# Mutating an antibody Fv against a DUF4160 domain-containing protein

The target was a DUF4160 domain-containing protein from unclassified Acidobacteriota.

Target sequence: MLERRYTLASGLPPFQQIVRGSLVTRYRRCGKPTCHCVNTEGHGPAHYLVVTLKPGKTEQIFLSEEMLPVVRRYLENYSRWWGALEKVSEVNRRLLRMRVAGLAEEAPASKSGRPT

Starting Fv, with VH and VL each numbered sequentially: VH: EVQLQESGPSLVKPSQTLSLTCSVTGDFVKYRFWSWIRKFPGNKLEYMGYIDYNGNTYYHPSLKSRISITRDTSKNQHYLQLSSVTTEDTATYYCANSQGDYWGEGTLVTVSA VL: DIVLTQSPATLSVTPGDSVSLSCRASQSVYNALHWYQQKSHESPRLLIKYANERASGIPSRFSGSGSGTDFTLSINSVETEDFGMYFCQQTYKQAQTFGGGTKLEIK

Backbone model:
């Protein structure tokens, strides 16, 4: 079990390279009556990182085209961290159950139960 | 060890909906981005789309009206549906994590009358 | 869509040769270019991510270079297990694309 936790942790990307969110692409209309964007998707794509901070509150961060692959990688890295934390937590819950079961077996010879 | 396995029918009639399941072991569907890719006869690979860990989807524009990618985190599975298929949809279909580290074995789907 | 043009289409070599495979993008994909190997009857295997980073478990004889529009996969001293198809993929746009592939075959 300890080796499994080490394996899960050793492959993690640097913590400086993680971010939560979604990539969103938007087009903006310029309002000029002669511009072709009046009849199309609008002026060139604008890319954002969108993060829900709490219900009803989001943050948007504009991304230059150069930053797109960087942020996409950071989002993938967040997923790697999240999955690793969940797997480590699962291992630790198994270990905790074994420890609780061991304490319960050690306690049958006494009246001491769980404190209140 | 992470393993992905596609399952579903190998033969589909034109105009029907192609439905595939990707079953994942050794990892959590809930916390990952998952992609579908297909390989046509002649070794041409086409990226179809993904579902992210928030349940949001991206679909390739050429497929947008016909494709649906979904997931069931309790079964640790994700799914592809492609409606109104034609013989041009005959391909080997792969599920993969979006980073490309893990791929299913692929399943050949033939669309034929 | 961003078009990835791979060349040559076929490369015939003897084990022990060193080779380079080209992938050219129709527009800059920065470093969001990845390389896969696919042998007969197998699924694609990620070799190189982000232009020059070897994926886990990939032998050091594989290396990647390039940025922007011109990318190269190098195989130093080809081994018999290396024969098969090689594909590049761009992930810069959400509309991701693959190259047409290079077949590496025994001479």
């Amino acid at each position: 079990m300890l080796e499994r936790r080490y394996t899960l942790a050793s492959g993690l990307p640097p913590f400086q390279q993680i971010v939560r969110g979604s990539l969103v692409t938007r087009y903006r209309r310029c309002g000029k009556p002669t511009c072709h964007c009046v009849n199309t998707e609008g002026h060139g794509p604008a890319h954002y990182l969108v993060v829900t901070l709490k219900p009803g509150k989001t943050e948007q961060i504009f991304l230059s085209e150069e930053m797109l692959p960087v942020v996409r990688r950071y989002l993938e890295n967040y997923s790697r961290w999240w999955g690793a934390l969940e797997k480590v937590s699962e291992v630790n819950r198994r270990l905790l159950r074994m420890r609780v079961a061991g304490l319960a077996e050690e306690a049958p010879a006494s009246k001491s139960g769980r404190p209140t | 060890e992470v393993q992905l396995q596609e399952s579903g029918p190998s033969l589909v009639k034109p105009s029907q909906t192609l439905s595939l399941t990707c079953s994942v072991t050794g990892d959590f569907v809930k916390y990952r981005f998952w992609s579908w890719i297909r390989k046509f006869p002649g070794n041409k690979l086409e990226y179809m789309g993904y579902i992210d860990y928030n349940g949001n989807t991206y679909y390739h524009p050429s497929l947008k009206s016909r494709i649906s990618i979904t997931r069931d985190t309790s079964k640790n599975q994700h799914y592809l549906q492609l409606s109104s298929v034609t013989t041009e949809d005959t391909a080997t279909y792969y599920c993969a994590n979006s980073q490309g580290d893990y791929w299913g074995e692929g399943t050949l789907v033939t669309v034929s009358a | 869509d961003i078009v990835l043009t791979q060349s040559p289409a076929t490369l015939s070599v003897t084990p022990g040769d060193s080779v380079s495979l080209s992938c050219r993008a129709s527009q800059s994909v920065y470093n969001a270019l990845h390389w896969y190997q696919q042998k007969s009857h197998e699924s694609p295997r990620l070799l190189i991510k982000y232009a020059n980073e070897r994926a886990s478990g990939i032998p050091s004889r594989f290396s990647g270079s390039g940025s922007g529009t011109d990318f190269t996969l190098s195989i130093n001293s080809v081994e018999t297990e290396d024969f098969g198809m090689y594909f590049c993929q761009q992930t810069y746009k959400q509309a991701q694309t693959f190259g047409g592939g290079t077949k590496l075959e025994i001479k």

All structures and effects on binding described here were computed, so they are presumably reasonable estimates, but none was measured.

## VL Y50S

The predicted binding call for VL Y50S was a large loss against the starting design, the first template. In CDR-L2, the tyrosine had rested against target R73 and hydrogen-bonded to target E76. With serine, the Fv could not be placed reliably on the target. Serine retains a hydroxyl, but probably lacked the reach and broad surface of the ring. The tyrosine stayed.

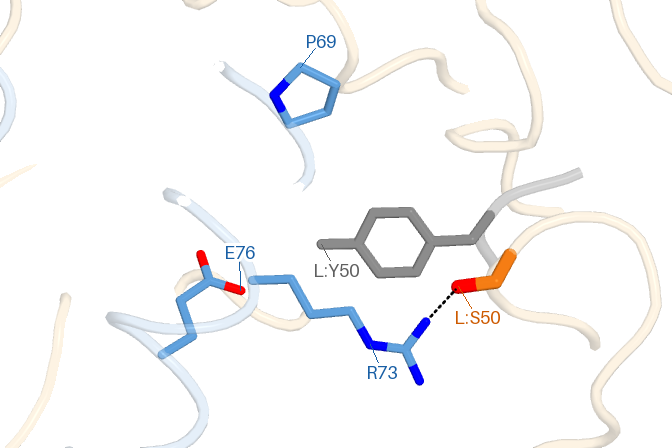
VL Y50S near target P69, R73 and E76, with the old side chain gray, the new one orange and target residues blue. Only one of the repeated predictions is pictured each time, with dashes for its possible hydrogen bonds; the discussion ignores those that don't recur across predictions.

## VL Q94N

By the model's reckoning, VL Q94N bound about as well as the template. This CDR-L3 glutamine had only grazed target L23, T25 and R72. The shorter asparagine hydrogen-bonded to target R72, and VL Y92 gained a bond to the backbone of target E65. These additions brought no clear advantage, and the template was unchanged.

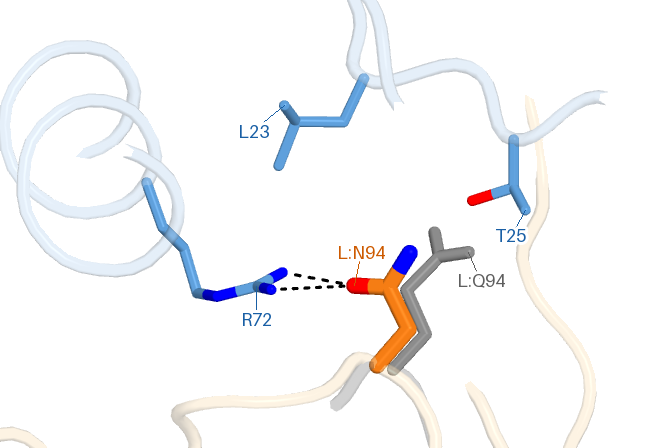
VL Q94N beside target L23, T25 and R72.

## VH Y31R

With VH Y31R engineered in, the Fv was predicted to be a looser partner. Arginine preserved this CDR-H1 position's backbone bond to target S79 and its packing against target W82 and E86, while turning a hydrogen bond to the glutamate into a salt bridge.

Although contacts appeared elsewhere, VH G26 and D27 lost their hold on target K87, including a salt bridge. That disturbance may have outweighed the local gain. The mutation was dropped.

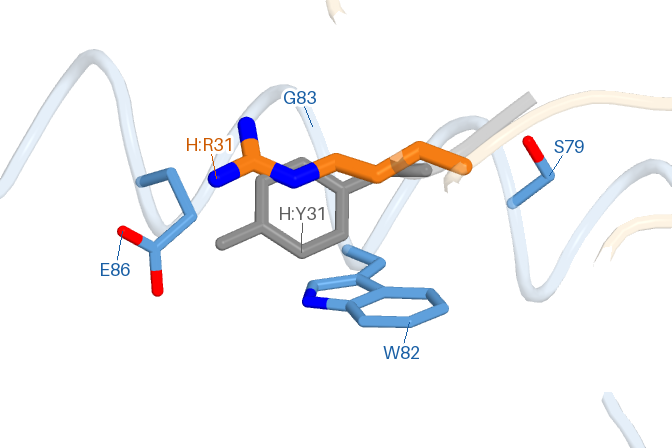
VH Y31R with target S79, W82, G83 and E86.

## VL K93L

Under VL K93L, the modelled interaction was favoured. The CDR-L3 lysine had lightly brushed target E65 and R72, and leucine was similarly peripheral, near target L68 and R72. Elsewhere, VH R32 gained a hydrogen bond to target S79, while VL Y92 lost one to target E65.

Removing a positive charge near target R72 may have helped, though the contacts offered no clear explanation. This variant became the template.

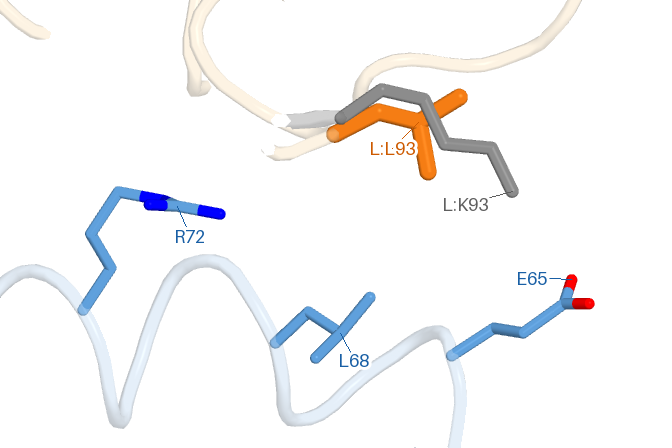
VL K93L near target E65, L68 and R72.

## VL N31H and VL Y92Q

Benchmarked against the template, the variant with VL N31H and Y92Q ranked lower for predicted binding. VL Y92 had lain across target E65, L68 and P69. Glutamine kept the hydrogen bond to the backbone of target E65 but packed only against the proline. In CDR-L1, histidine lost the asparagine's faint contact with target P69.

VL A32 gained packing, but hydrogen bonds from VH R32 to target S79 and VL Y50 to target E76 disappeared. Reduced aromatic coverage was a plausible cause, though neither mutation was tested alone. Neither was kept.

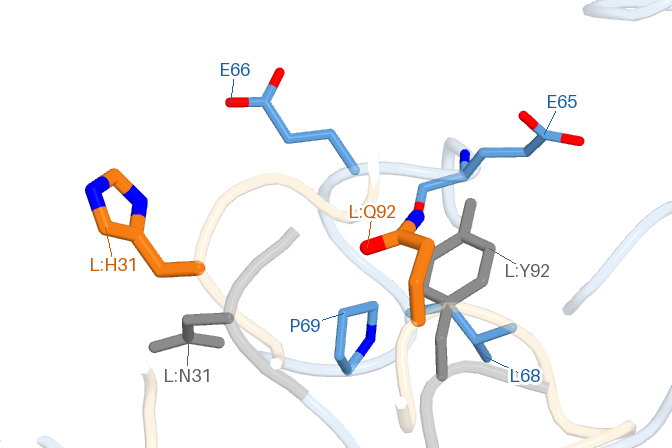
VL Y92Q and N31H with target E65, E66, L68 and P69.

## VH D27S, VH D101N and VL Y92D

With VH D27S, VH D101N and VL Y92D, affinity was estimated to be far below the template's. No dependable bound arrangement emerged. Previously, VH D27 had formed a salt bridge with target K87, while VH D101 had no consistent partner.

Aspartate at VL 92 would replace a packing ring with a negative charge beside target E65. Repulsion there or the missing salt bridge could have contributed, and all three mutations were discarded.

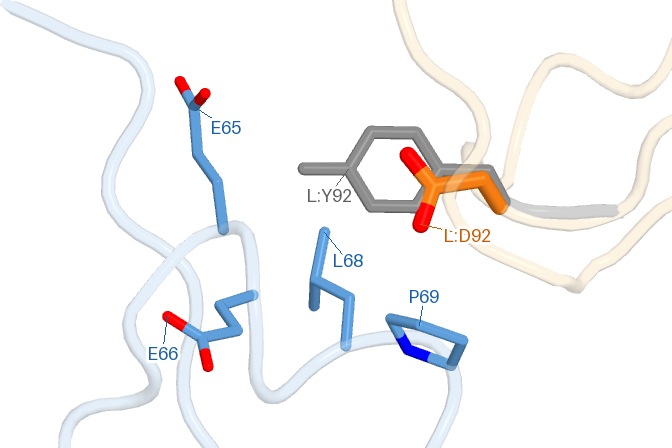
VL Y92D laid onto the template's pose, near target E65, E66, L68 and P69.

## VH Y50W, VH Q99R and VL L93Y

The computed call for VH Y50W, VH Q99R and VL L93Y together was a large loss. The complex was too uncertain to interpret. In the template, VH Q99 of CDR-H3 had bonded to the backbone of target E76 and packed against target E76 and R80, so arginine there might have met charge repulsion from target R80.

The other mutations enlarged residues at the fringe of target R72 and may have caused crowding. The template stood.

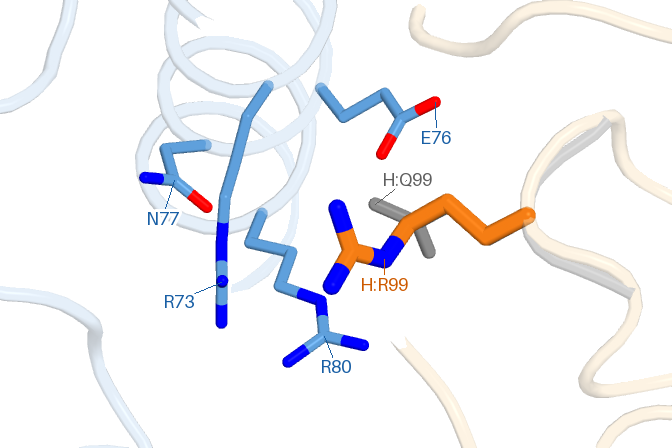
VH Q99R laid onto the template's pose, near target R73, E76, N77 and R80.

## VH F28Y, VH Y31R and VL L93I

The model judged the variant with VH F28Y, VH Y31R and VL L93I a much weaker binder than the template. It gave no trustworthy placement. The original CDR-H1 rings had together covered target W82, E86 and K87. VH Y31R was a suspect, having fared poorly alone, but the size of this loss went unexplained. None of the mutations was retained.

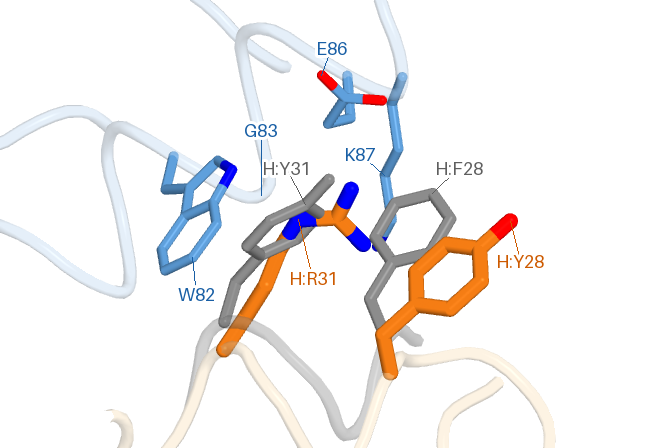
VH Y31R and F28Y with target W82, G83, E86 and K87.

## VL T91N and VL Q94N

Introducing VL T91N and Q94N made the Fv a tighter predicted partner. VL N91 kept the threonine's backbone bond to target R72 and added packing against it. VL N94 exchanged a hydrogen bond to target T25 for bonds to target R72 and the backbone of target L23. Meanwhile, VH Q99 stopped packing against target R80.

Fuller engagement of target R72 probably helped. Since VL Q94N had been neutral on the earlier template, the benefit might have come from VL T91N or from the combination. Both were carried forward.

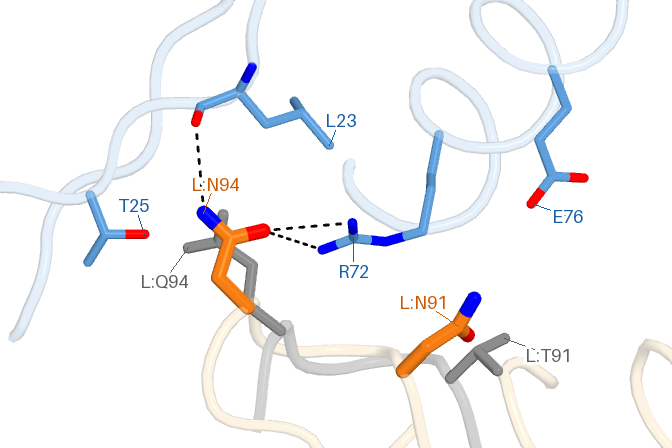
VL Q94N and T91N with target L23, T25, R72 and E76.

## VH N54D

Under VH N54D, the predicted interaction was essentially unaffected. The CDR-H2 asparagine had hydrogen-bonded to target S22 and the backbone of target G21. Aspartate, whose charged side chain cannot donate a hydrogen bond, formed a salt bridge with target R20 instead. The exchange appeared roughly even, and the template kept asparagine.

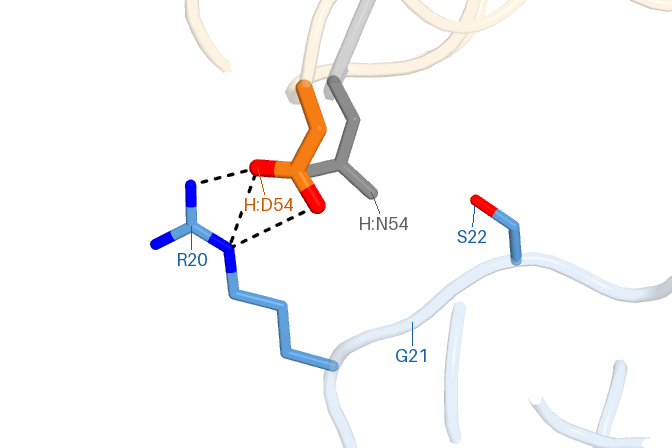
VH N54D beside target R20, G21 and S22.

## VH F28Y and VL E53D

Set against the template, VH F28Y with VL E53D ranked about equally for predicted binding. Tyrosine maintained the ring's contact with target E86 and K87 and added a hydrogen bond to target E90, while VH D27 gained packing against target K87. The shorter acid at VL 53 still paired with target R73.

An exposed hydrogen bond competes with water, which may explain the lack of benefit. Neither mutation was adopted.

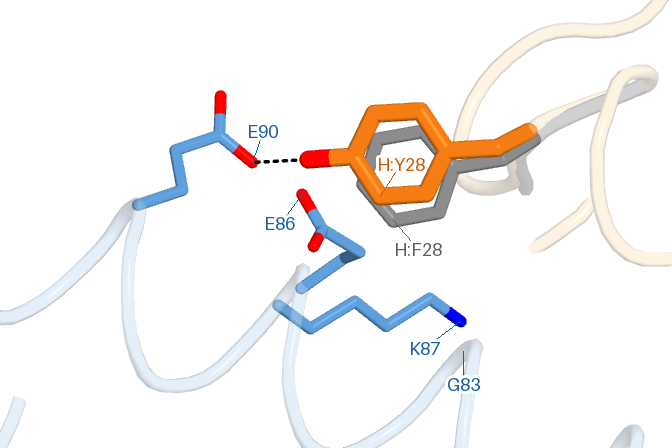
VH F28Y with target G83, E86, K87 and E90.

## VH R32N, VH N54D and VH G100R

The affinity of the variant with VH R32N, N54D and G100R was estimated to exceed the template's. VH R32 had bonded to target S79 but held a positive charge close to target K87. Asparagine removed that charge while bonding to and packing against the serine. VH D54 again traded its hydrogen bonds for a salt bridge with target R20.

In CDR-H3, VH R100 formed a salt bridge with target E76, where glycine had made no stable contact, and VH D101 now paired with target R80. VH Q99 shifted its packing from target E76 to R80, and VH Y53 lost packing against target S79.

Better charge matching was the likely explanation. VH N54D alone had been neutral, but the other mutations were never separated. All three entered the template.

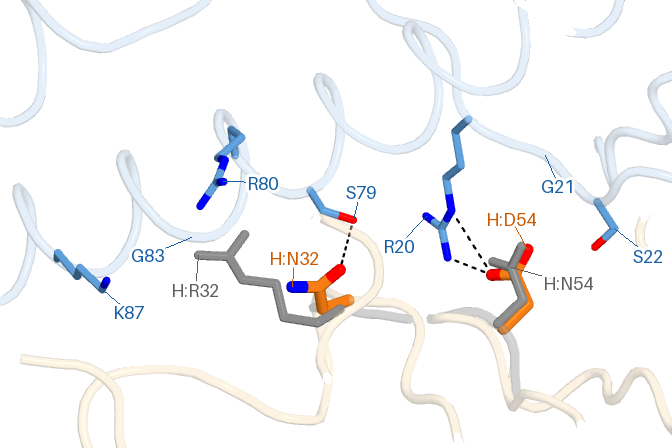
VH R32N and N54D with target R20, S22, S79 and K87.

## VH K30R, VH Y31T and VH D52N

For VH K30R, Y31T and D52N, the predicted call was a gain. VH K30 had only skimmed target W82, whereas arginine made a salt bridge with target E86. VH T31 kept the backbone bond to target S79 and packed against target W82 and G83, giving up the tyrosine's contact with the glutamate. VH N52 lost the aspartate's hydrogen bond to target S22, and VH Q99 recovered packing against target E76.

The smaller threonine may have opened a path for the neighbouring arginine, although no variant isolated that effect. The set became the new template.

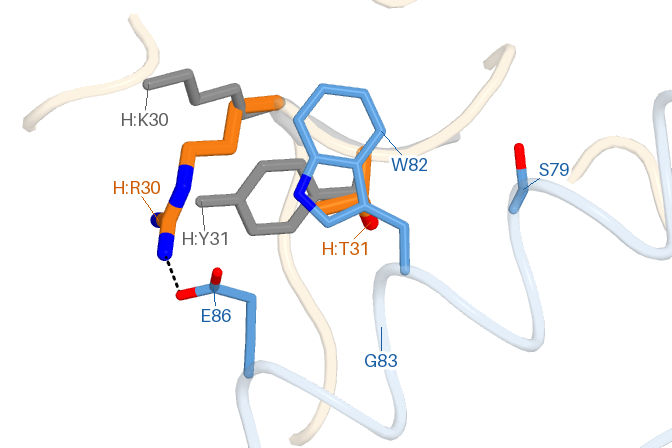
VH Y31T and K30R with target S79, W82, G83 and E86.

## VH N52E

As the model saw it, VH N52E was about as good a binder as the template. Asparagine had made only glancing contact with target S22, while the longer glutamate packed against it and formed a hydrogen bond. The cost of stripping water from a carboxylate may have cancelled the benefit. Asparagine remained.

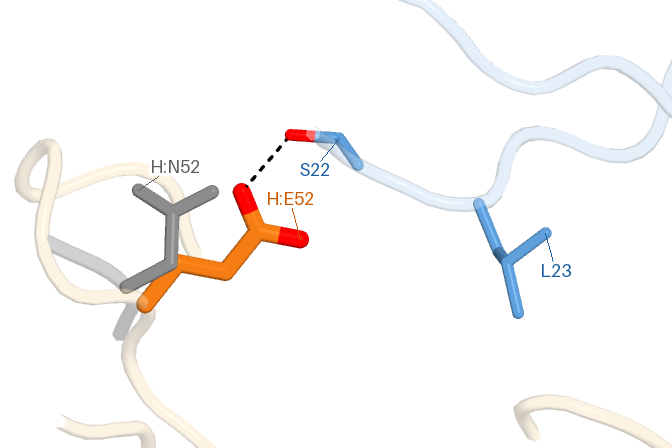
VH N52E beside target S22 and L23.

## VH N52M, VL V29P and VL Y50K

With VH N52M, VL V29P and VL Y50K built in, the Fv was expected to be a far looser partner. No convincing complex was obtained. VH N52 and VL V29 had been marginal contacts, but VL Y50 had packed against target R73 and E76 and hydrogen-bonded with both.

Lysine would remove that ring and bring a positive charge near target R73, a reading consistent with the loss under VL Y50S. Proline might also have distorted CDR-L1. The variant was set aside.

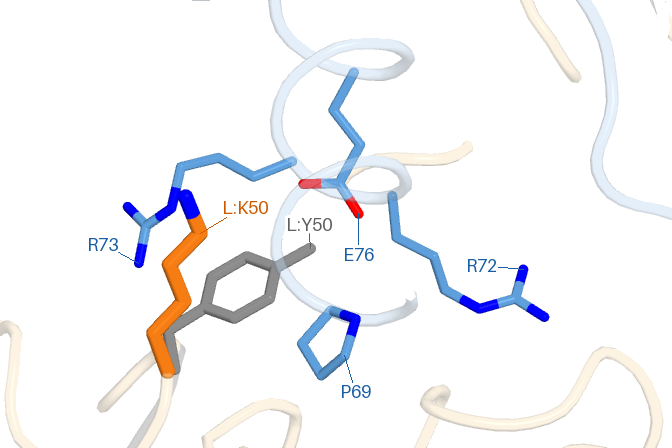
VL Y50K laid onto the template's pose, near target P69, R72, R73 and E76.

## VH T31A

VH T31A left the computed interaction about unchanged. Alanine retained the backbone bond to target S79 and packing against target W82, losing only the contact with target G83. In this template, a small side chain apparently sufficed. Threonine was kept.

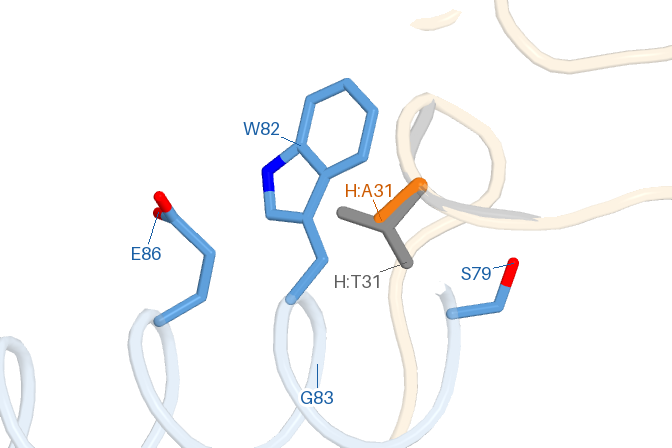
VH T31A with target S79, W82, G83 and E86.

## VL N94D

Compared with the template, VL N94D ranked about level for predicted binding. Aspartate replaced the hydrogen bonds to target R72 and the backbone of target L23 with a salt bridge to that arginine, against which VL N91 no longer packed. The added attraction seemed only to balance these losses, so asparagine stayed.

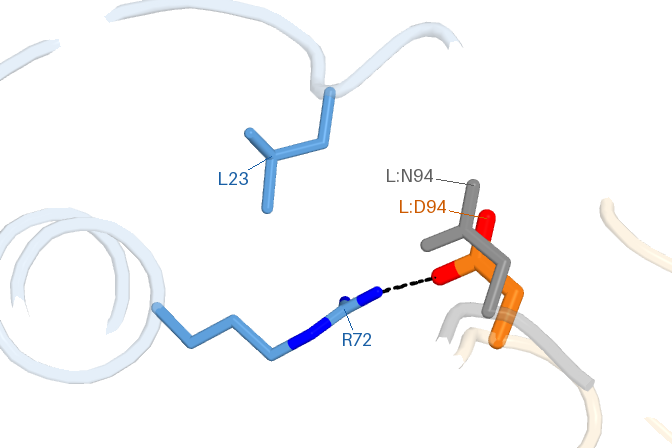
VL N94D beside target L23 and R72.

## The resulting design and what the target wants

The best design carried VH K30R, Y31T, R32N, D52N, N54D and G100R, together with VL T91N, K93L and Q94N. Its predicted binding was far better than that of the starting Fv, and its interface was modelled with confidence.

Final sequence: VH: EVQLQESGPSLVKPSQTLSLTCSVTGDFVRTNFWSWIRKFPGNKLEYMGYINYDGNTYYHPSLKSRISITRDTSKNQHYLQLSSVTTEDTATYYCANSQRDYWGEGTLVTVSA VL: DIVLTQSPATLSVTPGDSVSLSCRASQSVYNALHWYQQKSHESPRLLIKYANERASGIPSRFSGSGSGTDFTLSINSVETEDFGMYFCQQNYLNAQTFGGGTKLEIK

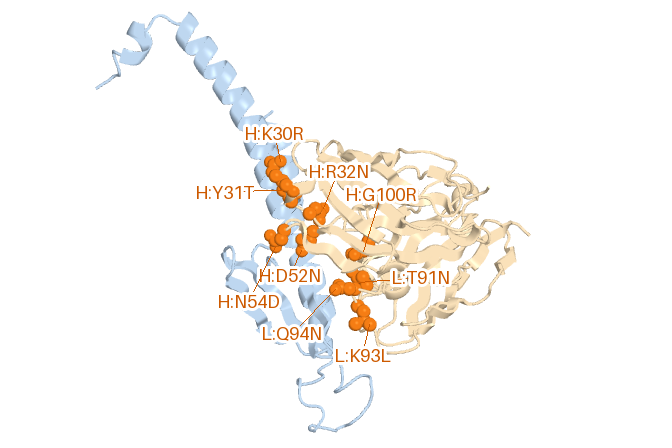
The whole final complex, with the target pale blue, the binder pale orange and side chains that differ from the start as orange spheres.

The predictions favoured aromatic side chains along the target's helical surface: VL Y50 against target R73 and E76, and VL Y92 across target E65, L68 and P69. VH F28 covered target E86, K87 and E90, and tyrosine appeared acceptable there. VH Y53 and VL Y30 supplied further packing but were never varied.

Around these rings, the favoured designs matched charges: VH R30 with target E86, VH R100 with target E76, VH D101 with target R80, and an acid at VL 53 with target R73. Neutral amides suited VH 32 and 99 and VL 91, while leucine was preferred to lysine at VL 93. With VH R30 present, threonine or alanine served at VH 31. VH 52, VH 54 and VL 94 accepted either an amide or an acid.

The predictions argued against removing the rings at VL 50 and 92 and against arginine at VH 31. Less certainly, since the evidence came from combined mutations, they disfavoured like charges near target E65, R73, R80 and K87. A new salt bridge brought no predicted gain by itself when it displaced existing contacts.